The target is a VOC domain-containing protein from Betaproteobacteria: MLPDLKLRHMGMFVWDIDKMAQFYQEVLGFLVTDKGFVRDHHVVFFSRDPKSHHQLVMETGRPPGSGPGYGLQQISFQVNDLKDLRLMHDLVSTRDDVTLIQTVDHGNSWSLYFRDPEVNRVEIYLDTPWHVEQPYLDMLDLTLSDEAIHQVTEQRLRDNPSRKPMQQWQHEMAERITLL

The starting design is a 65-residue minibinder: SLTEEVLKDPAMKKVLLKILKDEGDLDAEFQNDPDEFIKDFLKVMEKYDPAYLKQIEKEIEKQKQ

This is the structural model for those sequences.
Amino acid sequence: MLPDLKLRHMGMFVWDIDKMAQFYQEVLGFLVTDKGFVRDHHVVFFSRDPKSHHQLVMETGRPPGSGPGYGLQQISFQVNDLKDLRLMHDLVSTRDDVTLIQTVDHGNSWSLYFRDPEVNRVEIYLDTPWHVEQPYLDMLDLTLSDEAIHQVTEQRLRDNPSRKPMQQWQHEMAERITLL
Amino acid sequence: SLTEEVLKDPAMKKVLLKILKDEGDLDAEFQNDPDEFIKDFLKVMEKYDPAYLKQIEKEIEKQKQ
Repeated sequence: MLPDLKLRHMGMFVWDIDKMAQFYQEVLGFLVTDKGFVRDHHVVFFSRDPKSHHQLVMETGRPPGSGPGYGLQQISFQVNDLKDLRLMHDLVSTRDDVTLIQTVDHGNSWSLYFRDPEVNRVEIYLDTPWHVEQPYLDMLDLTLSDEAIHQVTEQRLRDNPSRKPMQQWQHEMAERITLL
Repeated sequence: SLTEEVLKDPAMKKVLLKILKDEGDLDAEFQNDPDEFIKDFLKVMEKYDPAYLKQIEKEIEKQKQ
């Protein structure tokens, strides 16, 4: 029997810790909670959760030639509603250090993707009212009203045999976790 | 430049997209406009990770043979 483990934080290597720390504070709302030195690498600790000293750690030493997706394929953050997703889309769209912006309908989430200043893939998303089997991907048009977005996704999922209400999927998952 | 060479050559575009998809790049997998994606991707990599571009250039040459 495994203990109850909680995923808490992750670390990333960066090329330019000052630039990256500033970006994650200004765009993703992190606070710096500590900084220091591990051998010859600078480290910076970040959190937005008062119960965690850090949710993110950056460390210098990302190698040249490491390419996009070094270490992790993406980092994801959740917002509460489409209003907040639009606000984030507008914010990142004004920045010169953000690239490759896309908006995606996953059926069980509405997502904004972009690349941070070191080309790491970042997702900002919210859950929809539905579950469908993943992978599922279609275009999200944030110029539509919230109601129209809801209707477009509902129509797309109508004939998907894996579709169920998100609350039902969550209840079923809670039962599976209880059996661990 | 590698960007100009790739954008002018349909075979190089196809090889580049395949390399990126094989490395698991989801933007390359699901892009709607290959020319715009390639232009933006290579421009970003040239600025931020030019050593990676050298590796990509060698891989394009290898796969074209």

The target site offers a loop from Pro64 to Pro68, nonpolar side chains such as Trp15, Leu100, Val119 and Leu137, and the positive charges of Arg115 and Arg121. The binder meets the arginines with its loop around Asp25 and Asp27, while its third and fourth helices and the link between them lie against Val119 and the target loop.

All structures and binding outcomes here are predictions from modeling, not measurements. Each design is made from, and compared with, the best so far, called the working design.

## Design 1

How would the binder fare with serine in place of Asp27, tryptophan in place of Phe30, tyrosine in place of Gln31 and alanine in place of Tyr52?

Result: It is predicted to fare worse than the start, which remains the working design. Beforehand, Asp27 forms salt bridges with target Arg115 and Arg121, Phe30 rests on target Leu137, and Tyr52 covers the target loop; Gln31 has no regular partner. The variant cannot be placed reliably, and no one substitution can be blamed.

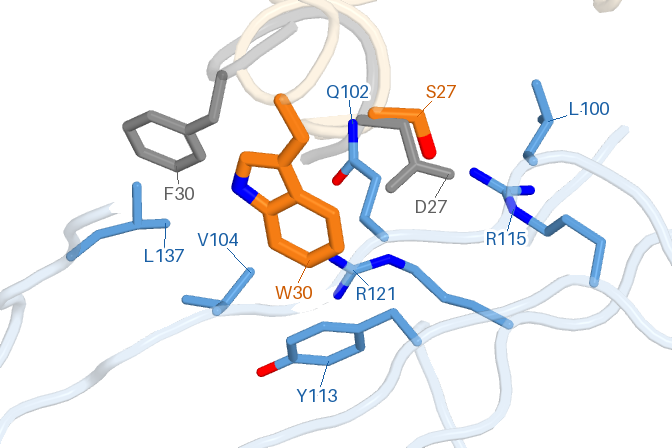
Tryptophan in place of Phe30 and serine in place of Asp27 are overlaid on the earlier pose, with old side chains gray, new ones orange, and target residues including Arg115, Arg121 and Leu137 blue. Here and below, any dashes link polar atoms that lie close in one sampled model; the text counts only contacts that most of the models share.

## Design 2

Should we expect glutamine in place of Asp40 to boost binding?

Result: Yes, a boost is predicted, and the substitution is kept. On the binder's third helix, aspartate only grazes target Leu100, whereas glutamine lies against it and hydrogen-bonds to its backbone. The longer, neutral side chain probably helps by bringing a hydrogen-bond donor within reach.

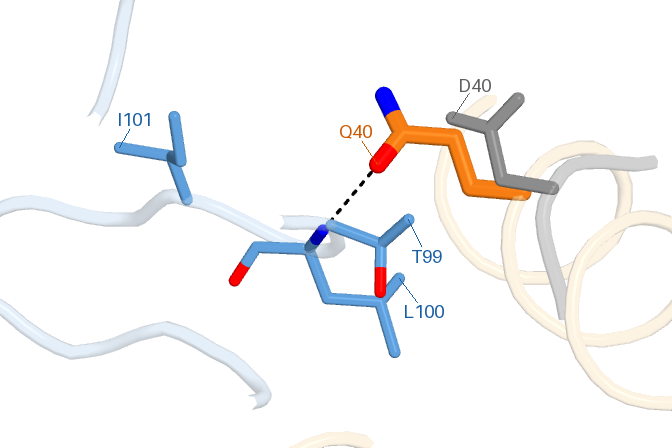
Glutamine in place of Asp40 is shown with target Thr99, Leu100 and Ile101.

## Design 3

Is the binder stronger with alanine in place of Gly24, phenylalanine in place of Gln31, tryptophan in place of Met45 and alanine in place of Tyr48?

Result: Yes, it is predicted to be stronger, and all four carry forward. In the binder loop, Phe31 settles against target Leu100 and Gln102, where glutamine only brushes the latter. On the third helix, Trp45 keeps methionine's contacts with target Pro68 and Val119 and adds Gly67, while position 48 trades target Val119 for Trp15.

Ala24 has no consistent contact, and some interactions disappear, including the binder's Gln40 hydrogen bond. Broader aromatic packing may outweigh these losses, though no substitution is tested alone.

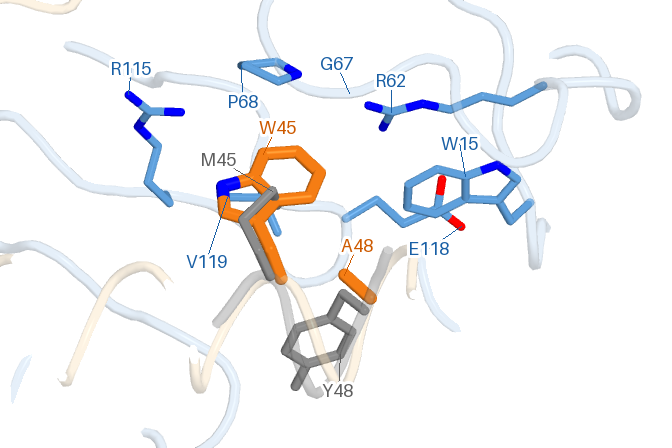
Tryptophan in place of Met45 and alanine in place of Tyr48 appear with target Trp15, Gly67, Pro68 and Val119.

## Design 4

Does leucine in place of Asp49 reduce affinity?

Result: Yes, predicted affinity falls sharply, and the substitution is dropped. Asp49, between the binder's third and fourth helices, touches target Trp15 and hydrogen-bonds to the backbone of Gly65, Ser66 and Gly67. Leucine's side chain cannot accept hydrogen bonds, which may be why no dependable binding arrangement emerges.

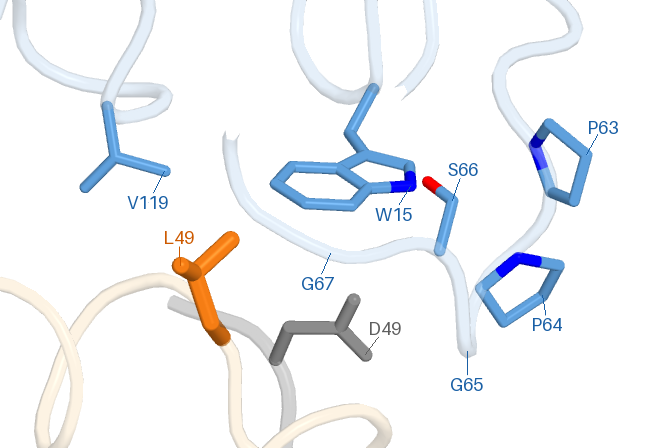
Leucine in place of Asp49 is shown with target Trp15 and Pro63 through Gly67.

## Design 5

Does tyrosine in place of Asp49 make the binder bind better?

Result: No, predicted binding is far worse, so Asp49 stays. Aspartate's hold on the target loop gives way to an uncertain placement. Tyrosine can hydrogen-bond, but its hydroxyl sits beyond a bulky ring. Together with leucine, this suggests that the loop needs a compact acceptor, perhaps a charged one.

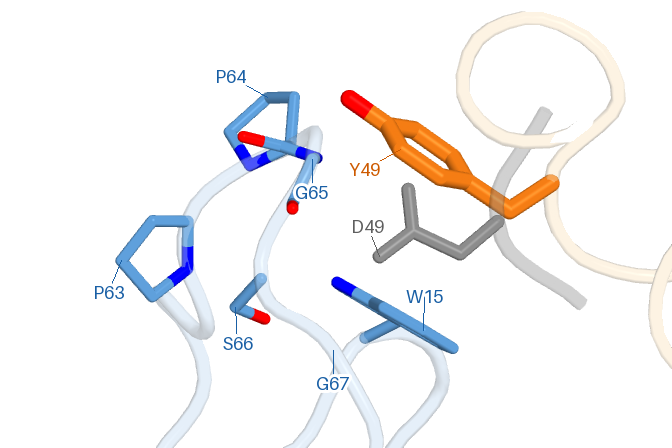
Tyrosine in place of Asp49 appears with target Trp15 and Pro63 through Gly67.

## Design 6

How would glutamate in place of Asp27, glycine in place of Phe30 and valine in place of Ala48 change the interaction?

Result: They are predicted to weaken it, and none is kept. Glu27 retains the charge but loses the salt bridges to target Arg115 and Arg121. Gly30 gives up target Leu137 and only skims Gln102, while Val48 adds target Val119 alongside Trp15. Binder Asp49 also loses its hydrogen bond to target Gly67. Replacing a ring with flexible glycine may loosen the binder loop, but the effects cannot be separated.

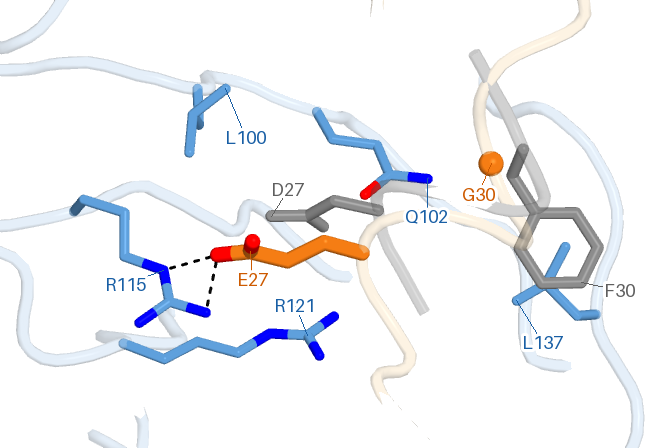
Glutamate in place of Asp27 and glycine in place of Phe30 are shown with target Gln102, Arg115, Arg121 and Leu137.

## Design 7

Were the binder to carry glutamine in place of Tyr52, how would it fare?

Result: It is predicted to fare far worse, so Tyr52 remains. From the fourth helix, tyrosine lies across target Gly65, Gly67 and Pro68; with glutamine, the binder finds no convincing position. Glycine and proline offer a good surface for a flat ring, which a flexible amide probably cannot cover as well.

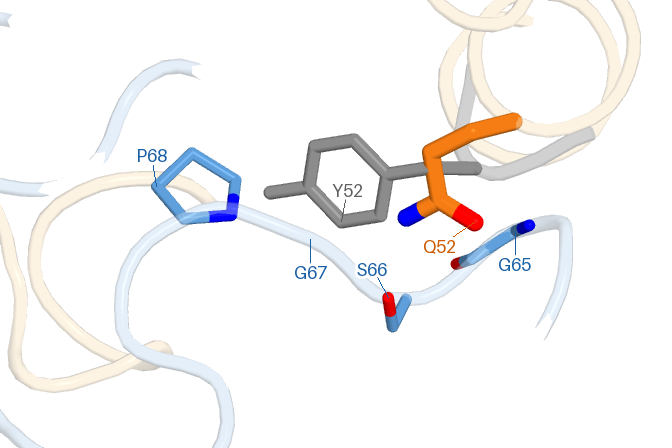
Glutamine in place of Tyr52 appears with target Gly65 through Pro68.

## Design 8

Should we expect a boost from methionine in place of Phe30, methionine in place of Phe37 and arginine in place of Lys39?

Result: Yes, computed binding improves, and this becomes the working design. Where Phe30 meets only target Leu137, Met30 also reaches Val104, Asp138 and Met139. On the third helix, Met37 gains contact with target Leu100, while position 39 stays out of the interface.

Elsewhere, binder Ala24 now touches target Pro68 and makes a backbone hydrogen bond to target Arg115, which loses its salt bridge with binder Asp27. Flexible methionines may follow this surface better than rigid rings, although the credit belongs to the set.

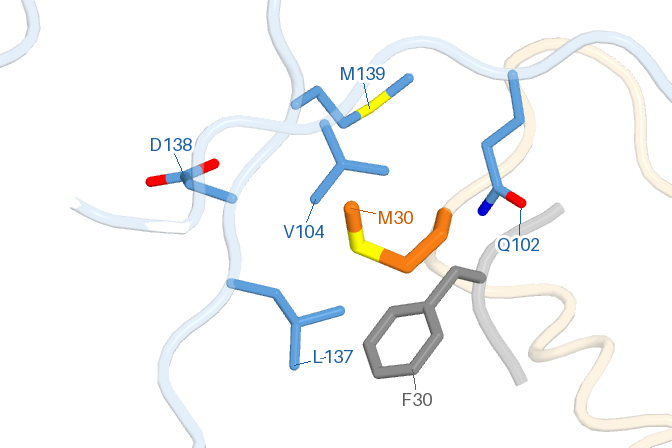
Methionine in place of Phe30 is shown with target Val104, Leu137, Asp138 and Met139.

## Design 9

Is the variant with isoleucine in place of Leu26 a stronger binder?

Result: No, it is predicted to be weaker, and Leu26 stays. This loop position keeps target Arg115 but loses Leu100, and binder Gln40 also stops packing against that leucine. Isoleucine branches nearer the backbone, so shape seems to matter beyond nonpolar character.

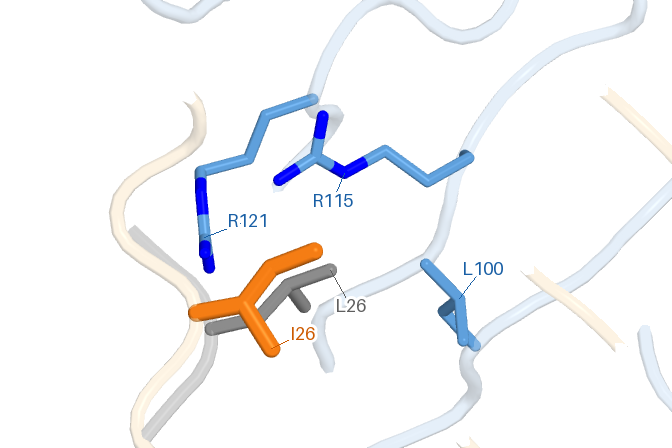
Isoleucine in place of Leu26 appears with target Leu100, Arg115 and Arg121.

## Design 10

Does valine in place of Gln55 reduce affinity?

Result: Yes, modeled affinity drops, so Gln55 is retained. Its faint contact from the fourth helix to target Gly65 disappears, and binder Asp49 loses packing with target Gly65 and a hydrogen bond to Ser66. Glutamine may help seat the neighboring contacts.

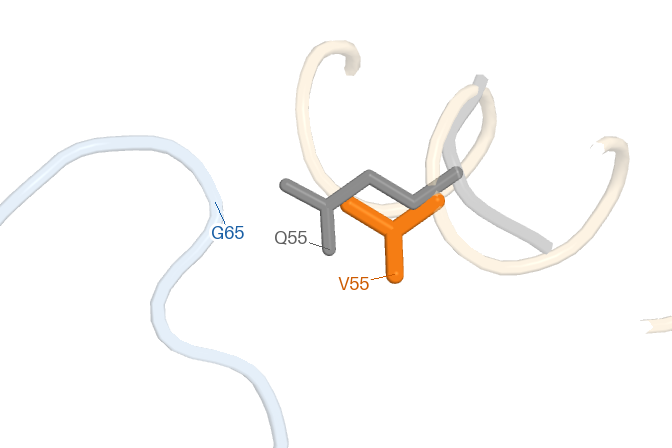
Valine in place of Gln55 is shown with target Gly65.

## Design 11

Does binding improve with tyrosine in place of Asp25, tryptophan in place of Asp49 and serine in place of Ala51?

Result: No, it is predicted to be much worse, and the working design stands. The substitutions remove the carboxylates that pair with target Arg121 and bond to the backbone of Gly65 and Ser66; binder Ala51 has only marginal contacts to lose. No reliable complex emerges, consistent with the earlier Asp49 replacements, though the other changes may contribute.

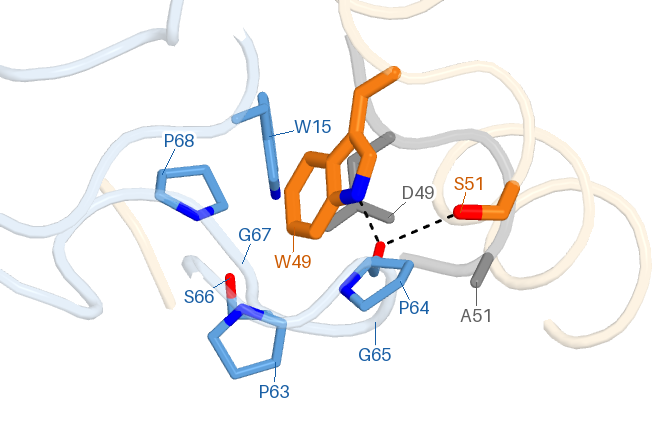
Tryptophan in place of Asp49 and serine in place of Ala51 appear with target Trp15 and Pro63 through Pro68.

## Design 12

How would leucine in place of Glu23, tyrosine in place of Asp25, arginine in place of Gln40 and leucine in place of Asp49 change the interaction?

Result: They are predicted to weaken it greatly, and all are discarded. Both aspartates again go, along with the glutamine that bonds to target Leu100, and the binder's placement becomes uncertain. Leucine at 49 is very damaging alone, so this says little about the other three.

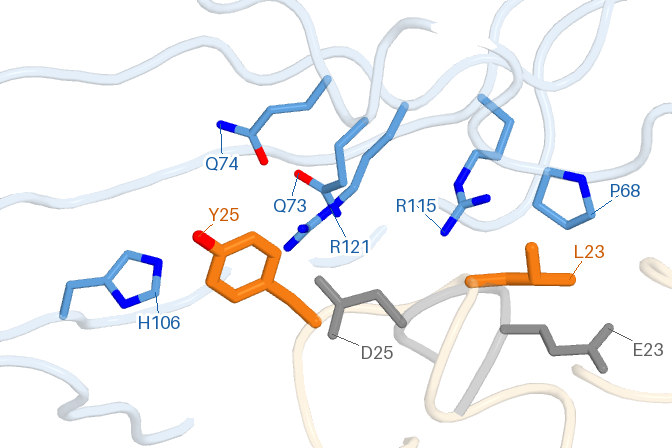
Tyrosine in place of Asp25 and leucine in place of Glu23 are overlaid on the earlier pose with target Pro68, Gln73, Arg115 and Arg121.

## Design 13

How would the binder fare with alanine in place of Val44?

Result: It is predicted to fare better, and Ala44 joins the working design. Either residue on the third helix contacts target Thr99 and Val119, and binder Asp49 loses its packing with target Gly65. The contacts do not explain the gain; a smaller side chain may simply fit more easily.

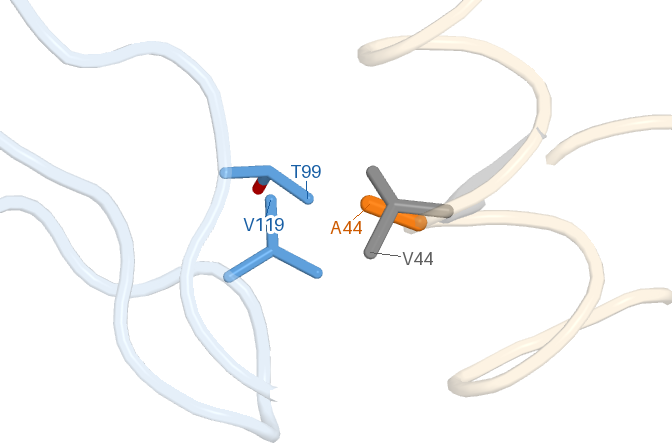
Alanine in place of Val44 is shown with target Thr99 and Val119.

## Design 14

Should we expect a boost from glutamine in place of Glu29, lysine in place of Met30, asparagine in place of Phe31 and threonine in place of Asp49?

Result: No, a steep decline is predicted, and none is adopted. Glu29 is peripheral, but polar residues replace the nonpolar pair covering target Leu100, Val104 and Leu137. Threonine, though small and polar, may not reproduce aspartate's bonds to the target loop. Without a trustworthy bound structure, the cause stays unresolved.

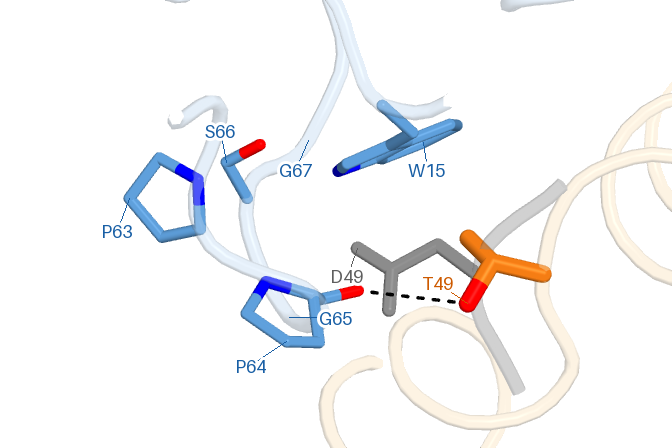
Threonine in place of Asp49 appears with target Trp15 and Pro63 through Gly67.

## Design 15

Is the binder stronger with glycine in place of Asp25?

Result: No, it is predicted to be far weaker, so Asp25 stays. Glycine removes the salt bridge to target Arg121, and the variant has no well-defined position on the target. Lost charge pairing and a more flexible binder loop are both plausible causes.

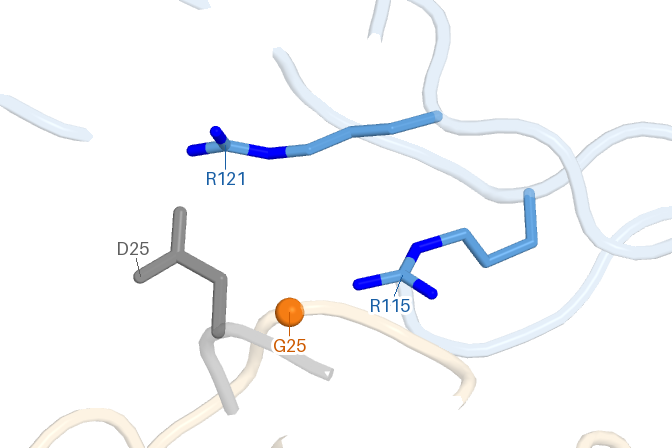
Glycine in place of Asp25 is overlaid on the earlier pose with target Arg115 and Arg121.

## Design 16

Does leucine in place of Glu23 reduce affinity?

Result: Yes, predicted affinity declines, and Glu23 remains. Both side chains, on the second helix, make only glancing contact with target Pro68, so the contacts leave the decline unexplained.

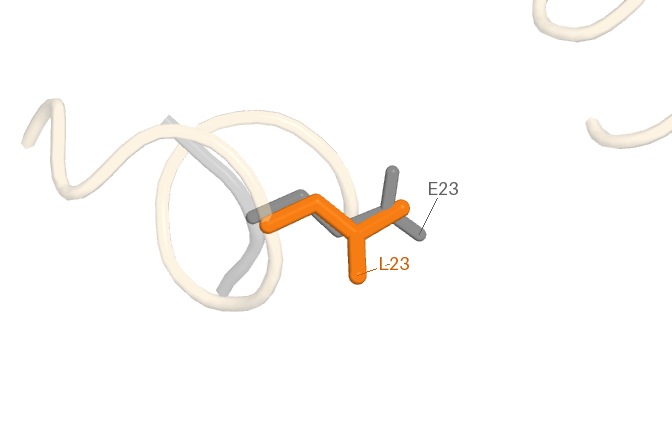
Leucine in place of Glu23 is shown with no target residue near enough to draw.

## Design 17

Does proline in place of Asn32 make the binder bind better?

Result: No, predicted binding stays about the same, and the working design is unchanged. Either residue just brushes target Met139, suggesting that this edge of the binder loop tolerates proline without benefiting.

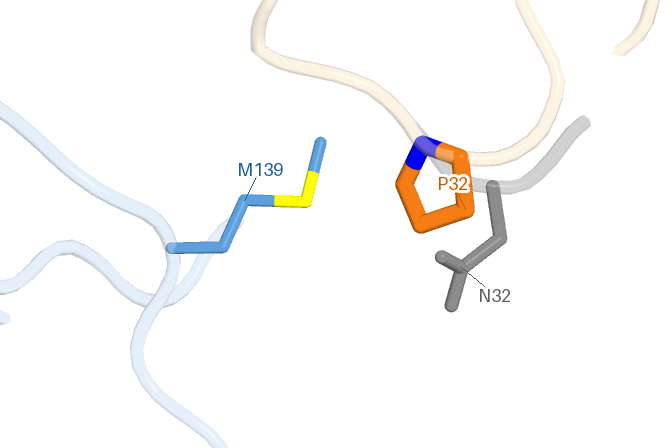
Proline in place of Asn32 appears with target Met139.

## The resulting binder

The overall best is Design 13: SLTEEVLKDPAMKKVLLKILKDEADLDAEMFNDPDEMIRQFLKAWEKADPAYLKQIEKEIEKQKQ

It carries the new residues Ala24, Met30, Phe31, Met37, Arg39, Gln40, Ala44, Trp45 and Ala48. It is predicted to bind far better than the start, with a confidently modeled interface.

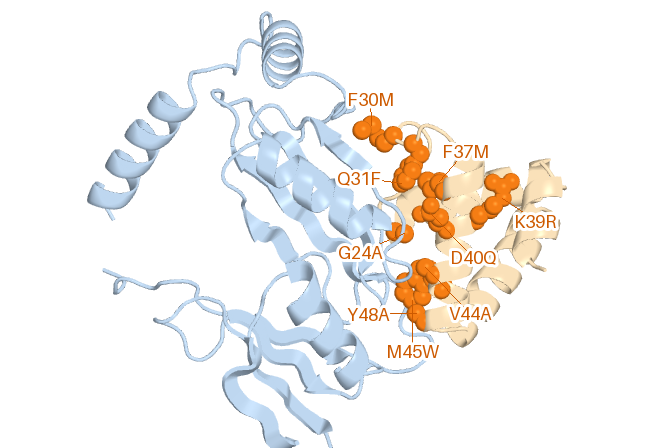
The final complex shows the target in pale blue and the binder in pale orange, with side chains that differ from the start as orange spheres.

## What this target wants

At the target's Pro64 to Pro68 loop, the predictions favor a compact hydrogen-bond acceptor, binder Asp49, and an aromatic ring, Tyr52. Binder Gln55 supports them, bonding to the backbone of target Gly65 in the final model. Opposite target Arg121, they favor the negative charge of Asp25, and at target Leu100, the shape of Leu26 and the amide of Gln40.

For packing, they favor small Ala44 against target Thr99 and Val119. The binder's larger nonpolar Met30, Phe31 and Trp45 and small Ala24 and Ala48 also line the interface, though their benefit is seen only in combinations.

Above all, the predictions argue against leucine or tyrosine at binder position 49, glutamine at 52 and glycine at 25. Isoleucine at 26, valine at 55 and leucine at 23 are also disfavored, so neither similar chemistry nor sparse contact makes a substitution safe.